Mutating a nanobody against bacterial acetoacetate decarboxylase

A leucine on one strand of bacterial acetoacetate decarboxylase marks the spot where this nanobody's framework and CDR3 loop meet on the target. All structures and binding outcomes here are computed predictions, and none comes from an experiment.

The target sequence: MSNHYEIQGQTVKLPVEVRDASSGTVMYRVDRQAACRIIPPEFEADESAPGQTQLCLVMVDYRDNDLGDYNEVGVVFFVRPKGQPEAEIGTYIHRLPVNQSFTQQAGLEIWGFPKTVEEIDFSVSENSATCVLTMGGEHALTLTLPRGGDAETAETPAVGYTLIEGSPHRIAFSRGGKQEGTHPGGDGVSLELGSHPMADELRSLGLPDLPPLLSSWSEHFFGTFGEVEKL

The starting nanobody: QWQLVESGGGLVQAGGSLRLSCTASGFSISNYNMGWYRQTAGNEREWVAWITTKGSTQYADSVKGRFTISRDNAKNTVYLQMNSLKPEDTAVYYCAALVPREFNELFRLYWGQGTPVTVSS

In silico complex, binder last:
Amino acid sequence: MSNHYEIQGQTVKLPVEVRDASSGTVMYRVDRQAACRIIPPEFEADESAPGQTQLCLVMVDYRDNDLGDYNEVGVVFFVRPKGQPEAEIGTYIHRLPVNQSFTQQAGLEIWGFPKTVEEIDFSVSENSATCVLTMGGEHALTLTLPRGGDAETAETPAVGYTLIEGSPHRIAFSRGGKQEGTHPGGDGVSLELGSHPMADELRSLGLPDLPPLLSSWSEHFFGTFGEVEKL
Amino acid sequence: QWQLVESGGGLVQAGGSLRLSCTASGFSISNYNMGWYRQTAGNEREWVAWITTKGSTQYADSVKGRFTISRDNAKNTVYLQMNSLKPEDTAVYYCAALVPREFNELFRLYWGQGTPVTVSS
Repeated sequence: MSNHYEIQGQTVKLPVEVRDASSGTVMYRVDRQAACRIIPPEFEADESAPGQTQLCLVMVDYRDNDLGDYNEVGVVFFVRPKGQPEAEIGTYIHRLPVNQSFTQQAGLEIWGFPKTVEEIDFSVSENSATCVLTMGGEHALTLTLPRGGDAETAETPAVGYTLIEGSPHRIAFSRGGKQEGTHPGGDGVSLELGSHPMADELRSLGLPDLPPLLSSWSEHFFGTFGEVEKL
Repeated sequence: QWQLVESGGGLVQAGGSLRLSCTASGFSISNYNMGWYRQTAGNEREWVAWITTKGSTQYADSVKGRFTISRDNAKNTVYLQMNSLKPEDTAVYYCAALVPREFNELFRLYWGQGTPVTVSS
């Protein structure tokens, strides 16, 4: 696999470095059969409890990143490659709207991420952060998460899965952070779904009525997006 | 193989107490935030109590002052002391470990099999 890519007249070298960003994540437990209708057949959803899997919604404010300064919203499942029960569980990104063209093209071409260029309003208050996503001129969602935490996490490797040209691949990541916290339950979490088809997909999974399991916040996360390996 | 095994559930009268245990094998709990969740039939699993690697605790409003979470890293075990139990506390109680992942949206909860608690009125 190449570790250099030409994106909009610029050379991008792997690993791509994130040096400073804020992010929030909220986790839901959803029906596994419903998630399997969304996840490509090359992957199998993790079964976190009988008939259940986990879904994360993610919101990110990248401030210092090789791909630029932008906002990102993610719809993320946990999967293994189909037929490989011994494989490490990793993430599968189903949707990844961003508000910057360079990262949309880079994410798609390098990692097969399903990035689209959309409108994202990422705002912070003393104790919370709110992300408003508009897709194709339609409200898709408004997500509010609690901020805060005083933990530090050393940079540690992790695994993602993706499709590139219809073939399953594994992605190497690393991540650490400062001023991180976990916020169990749903206090301070608000999710409003709009009219866009993405909102309909989330409704089919039971959102926004399902209670969150956990949310997390990182004020200063850092890490890398690494090489892609065909499976 | 990672495994979380809950025990200590049972039938108790309202106002009574129970202590739940969750013992891990295949990994050390000292590296992970841990929690207790509960689920009633026909409803979603809800958070009850949380304990960080540093020992800081948080509780759902419905159990504050009645429940206490603790950890014993040497025994690889997390506990939930449940006092002043109410019929509304009737549920299957699940232990969970937060497994960190390297991209911020990448964490997940790892679950035990659950232990039933019934509080009779």

Numbering runs sequentially along each chain, without an antibody scheme. That leucine is target Leu213, touched by binder Tyr37, Leu109 and Trp111. Binder Asn33, Trp47, Trp50 and Gln58 gather around target Thr182 and Pro184, while CDR3 lies across several target strands. Each variant is made from the incumbent, the best design so far, and compared with it.

The CDR3 mutation p.Arg108Trp is predicted to be tolerated, with no real change. Tryptophan rests against target Phe78 and Ile89 just as arginine does, and binder Trp111 gains a hydrogen bond to target Gln54. Arginine's long aliphatic stem may already serve this greasy patch adequately. The starting design remains the incumbent.

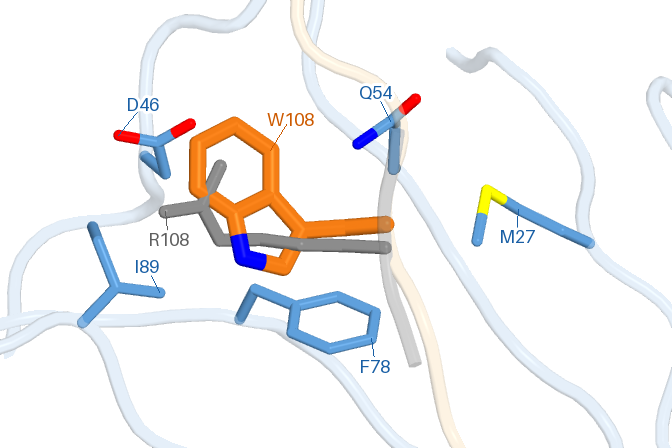
Binder p.Arg108Trp, with the old side chain in gray, the new one in orange, and target residues including Phe78 and Ile89 in blue. Only one of the repeated predictions is pictured each time, with dashes for its possible hydrogen bonds; only those that persist from model to model count as bonds in the text.

Next door, p.Leu109Pro is predicted to be severely damaging. Leucine lies against target Met27 and Leu213, and its backbone hydrogen bonds to target Gln54. The proline variant cannot be placed reliably, so its contacts are unknown. Proline's rigid ring and missing amide hydrogen may distort this stretch of the loop.

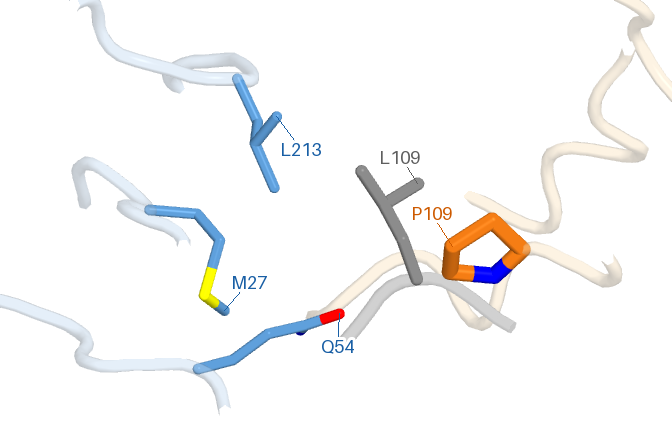
Binder p.Leu109Pro with target Met27, Gln54 and Leu213.

Also in CDR3, p.Glu105Thr is predicted to be advantageous. Glutamate has no consistent partner, whereas threonine, in a shifted pose, hydrogen bonds to target Ser23 and Thr25, touches target Arg175, and bonds through its backbone to target Ser216. A compact residue probably lets the loop settle closer to these strands. This variant becomes the incumbent.

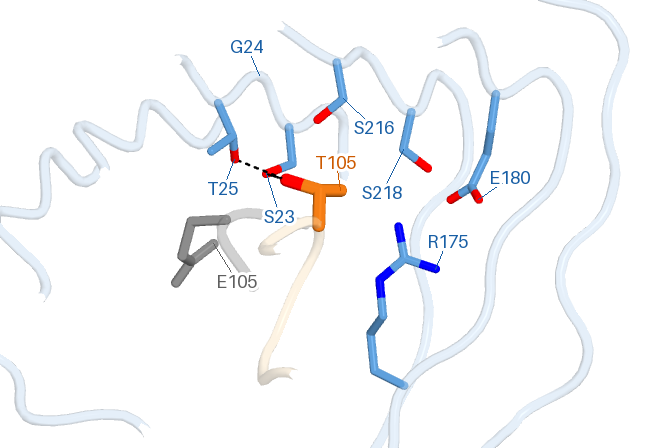
Binder p.Glu105Thr near target Ser23, Thr25, Arg175 and Ser216, with the old binder laid onto the new pose.

For p.Glu102Val, the prediction is a tolerated, essentially neutral change. This CDR3 glutamate now touches target Phe78, and valine keeps that contact while adding target Thr91. The extra packing brings no evident benefit, so glutamate stays.

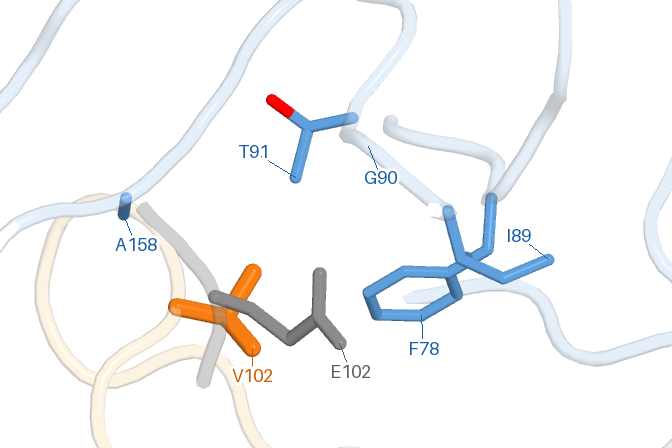
Binder p.Glu102Val beside target Phe78 and Thr91.

The mutation p.Leu109Ala is predicted to be highly damaging. The incumbent's leucine nestles among target Met27, Leu213 and Leu214, while alanine only grazes target Met27 and Gln54. Binder Thr105 also loses contact with target Arg175. A methyl group is presumably too small to cover this hydrophobic surface.

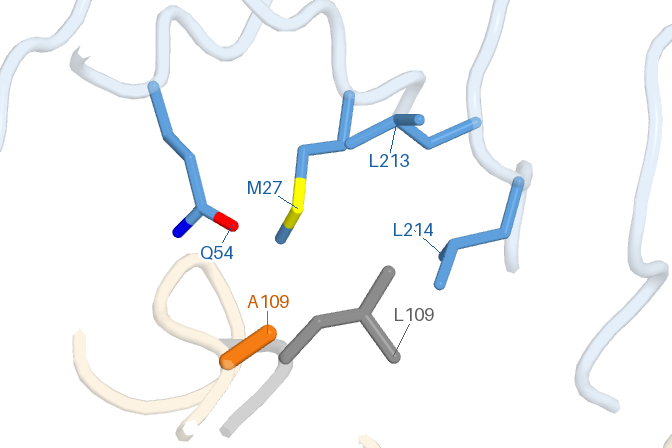
Target Met27, Gln54, Leu213 and Leu214 around binder p.Leu109Ala.

With p.Arg108Thr, the change is predicted to be tolerated, leaving the incumbent in place. Arginine's salt bridge to target Asp46 and contact with target Ile89 give way to threonine against target Gln54 and Phe78. Meanwhile binder Arg101 moves onto target Phe78 and Ile89, and binder Glu102 hydrogen bonds to target Thr91, which may compensate.

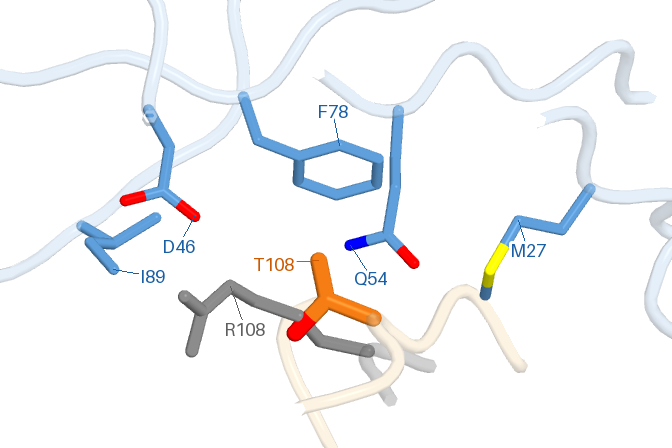
Binder p.Arg108Thr with target Asp46, Gln54, Phe78 and Ile89.

The variant p.Leu109Phe is predicted to be tolerated, ranking about level. Phenylalanine keeps leucine's contacts with target Met27, Leu213 and Leu214, adding packing and a backbone hydrogen bond at target Gln54. Binder Trp50 also reaches target Leu214. Another bulky hydrophobic residue apparently does the same job, and leucine is retained.

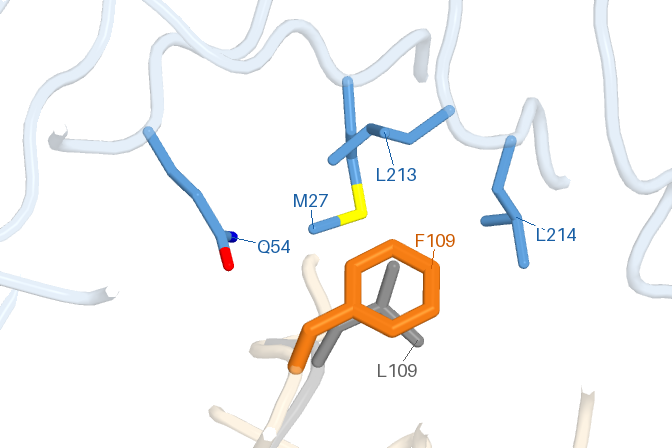
Binder p.Leu109Phe among target Met27, Gln54, Leu213 and Leu214.

Earlier in CDR3, p.Asn104Gly is predicted to be advantageous. Glycine keeps the backbone hydrogen bond to target Arg175 but gives up asparagine's contact with target Phe221. Binder Thr105 trades its target Arg175 contact for a backbone bond to target Thr25, while binder Trp50 and Glu102 gain packing against target Leu214 and Thr91, respectively. Glycine's backbone freedom may help its neighbors seat themselves. The mutation joins Thr105 in the incumbent.

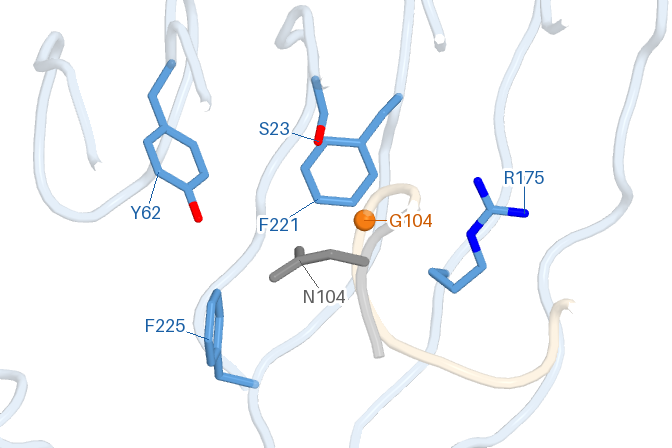
Binder p.Asn104Gly near target Ser23, Arg175 and Phe221.

On that background, p.Leu106Gln is predicted to be damaging. This CDR3 leucine sits against target Cys56 and Val76, with a backbone hydrogen bond to target Thr25. Glutamine holds no lasting contact, and binder Glu102 and Thr105 lose some packing too. A polar amide is probably a poor match for that nonpolar spot.

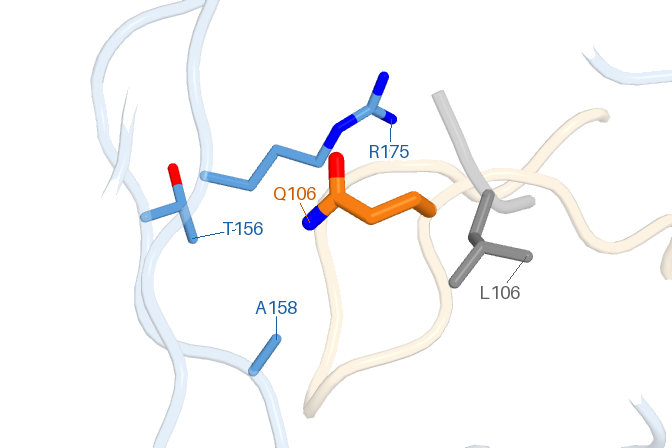
Binder p.Leu106Gln with target Thr156, Ala158 and Arg175, the old binder superimposed on the new pose.

Over in CDR1, p.Asn33Tyr is predicted to be severely damaging. Asparagine hydrogen bonds to target Thr182, whereas tyrosine merely leans on it. Binder Trp50, in CDR2, also loses its own bond to that threonine and its contact with target Leu214, suggesting that the large ring disrupts a closely fitted polar arrangement.

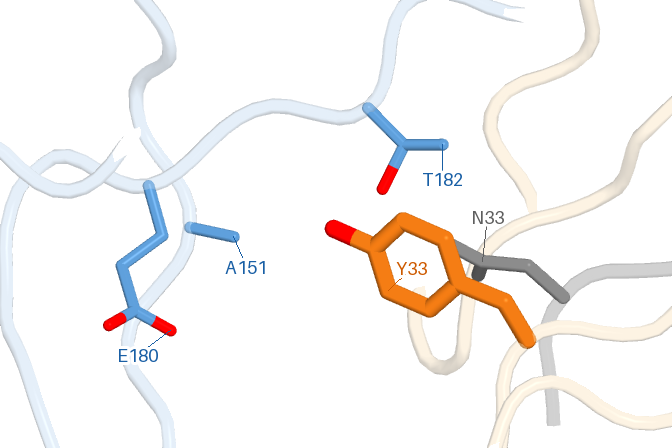
Binder p.Asn33Tyr beside target Ala151, Glu180 and Thr182.

Repeated on the current incumbent, p.Glu102Val is predicted to be damaging. Glutamate's contact with target Thr91 is replaced by valine against target Ala158, and binder Thr105 loses packing with target Ser216. The same mutation is neutral before Gly104 is introduced, so its effect seems to depend on the surrounding loop's shape.

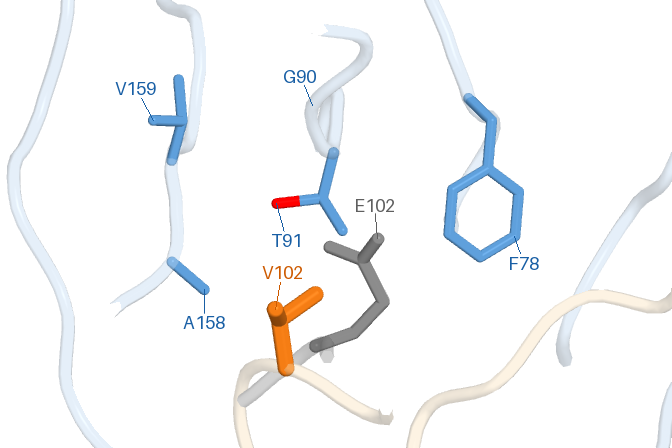
Target Phe78, Thr91 and Ala158 around binder p.Glu102Val.

The mutation p.Thr105Ser is predicted to be tolerated, with little difference either way. Serine preserves threonine's hydrogen bonds to target Ser23, Thr25 and Ser216, and touches target Gly24 in place of Ser218. Binder Arg101 gains a bond to the backbone of target Val159. Threonine's methyl group looks dispensable, but the incumbent stands.

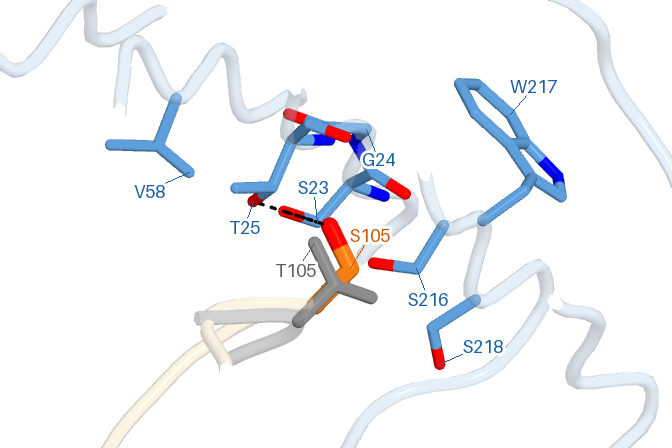
Binder p.Thr105Ser with target Ser23, Gly24, Thr25 and Ser216.

At the same position, p.Thr105Pro is predicted to be tolerated, again without displacing the incumbent. Of threonine's network, only a backbone hydrogen bond to target Thr25 survives, and binder Glu102 leaves target Thr91. The contacts do not explain why this costs so little, though compact size may matter more than the hydroxyl.

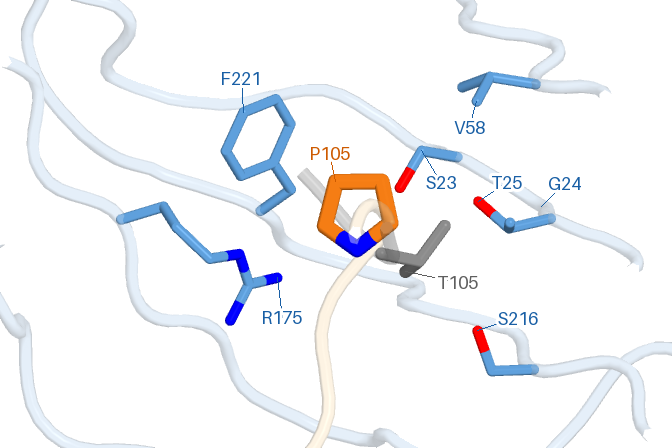
Binder p.Thr105Pro near target Ser23, Thr25 and Ser216.

Introducing p.Thr105Arg is predicted to be strongly damaging. Arginine forfeits the bonds to target Ser23, Thr25 and Ser216 and lies against target Arg175, Glu180, Ser218 and Phe221. It forms a salt bridge with that glutamate but sits close to the target arginine's positive charge. Binder Trp50 and Trp111 also lose contacts. Since glutamate also ranks below threonine here, long charged side chains seem a poor fit.

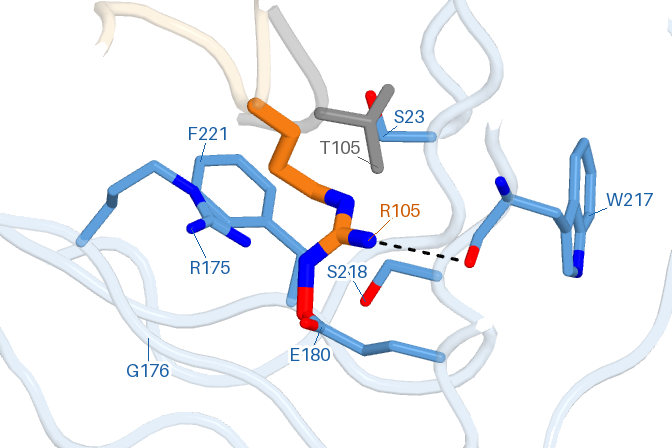
Binder p.Thr105Arg among target Arg175, Glu180, Ser218 and Phe221.

The variant p.Glu102Gly is predicted to be advantageous and becomes the incumbent. Where glutamate rests on target Thr91, glycine only brushes target Thr91, Ala158, Phe173 and Arg175. Binder Thr105 gains a hydrogen bond to the backbone of target Gly24, although binder Arg45, Thr105 and Leu109 each shed some packing. Valine removes the charge too without helping, so the benefit more likely comes from flexibility or reduced bulk.

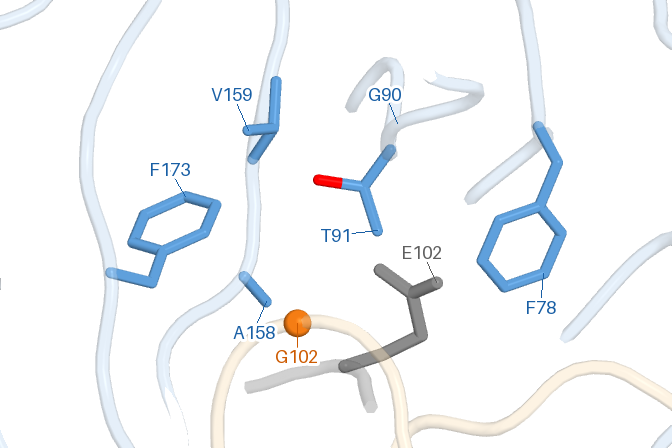
Binder p.Glu102Gly with target Thr91, Ala158 and Phe173.

The mutation p.Leu109His is predicted to be severely damaging. Histidine touches target Leu213 and Leu214 but lacks leucine's contact with target Met27 and its backbone bond to target Gln54. Binder Tyr37 and Trp50 lose packing on those target leucines, despite gains at binder Phe103 and Thr105. Because phenylalanine is accepted, polarity is a likelier cause than ring shape.

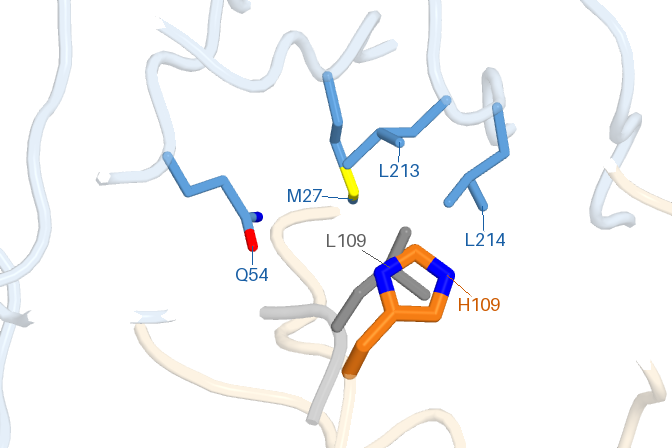
Target Met27, Gln54, Leu213 and Leu214 around binder p.Leu109His.

The best design overall carries p.Glu102Gly, p.Asn104Gly and p.Glu105Thr. It ranks far above the start in predicted binding, with a confidently modelled interface.

Its sequence: QWQLVESGGGLVQAGGSLRLSCTASGFSISNYNMGWYRQTAGNEREWVAWITTKGSTQYADSVKGRFTISRDNAKNTVYLQMNSLKPEDTAVYYCAALVPRGFGTLFRLYWGQGTPVTVSS

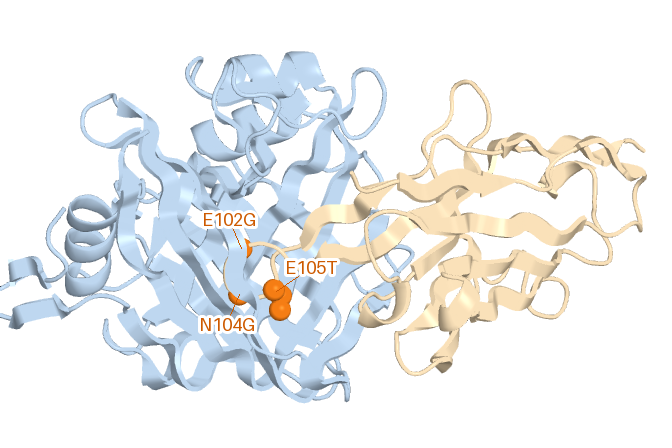
The whole final complex, with the target in pale blue, the binder in pale orange, and side chains that differ from the start as orange spheres.

Against this target, the predictions favor a CDR3 that combines hydrophobic anchors with small residues. Binder position 109 wants leucine or phenylalanine against target Met27 and Leu213, and position 106 prefers leucine to glutamine against target Cys56 and Val76. Binder Phe103 and Phe107 add packing, though no variant tests them. Glycine is favored at binder positions 102 and 104, and a compact residue at 105, where threonine, serine and proline rank alike. Binder position 108 accepts arginine, tryptophan or threonine.

Outside CDR3, the predictions favor keeping binder Asn33 alongside Trp50 at target Thr182. The binder residues to avoid are tyrosine at 33, valine at 102 once Gly104 is present, long charged side chains at 105, glutamine at 106, and alanine, proline or histidine at 109.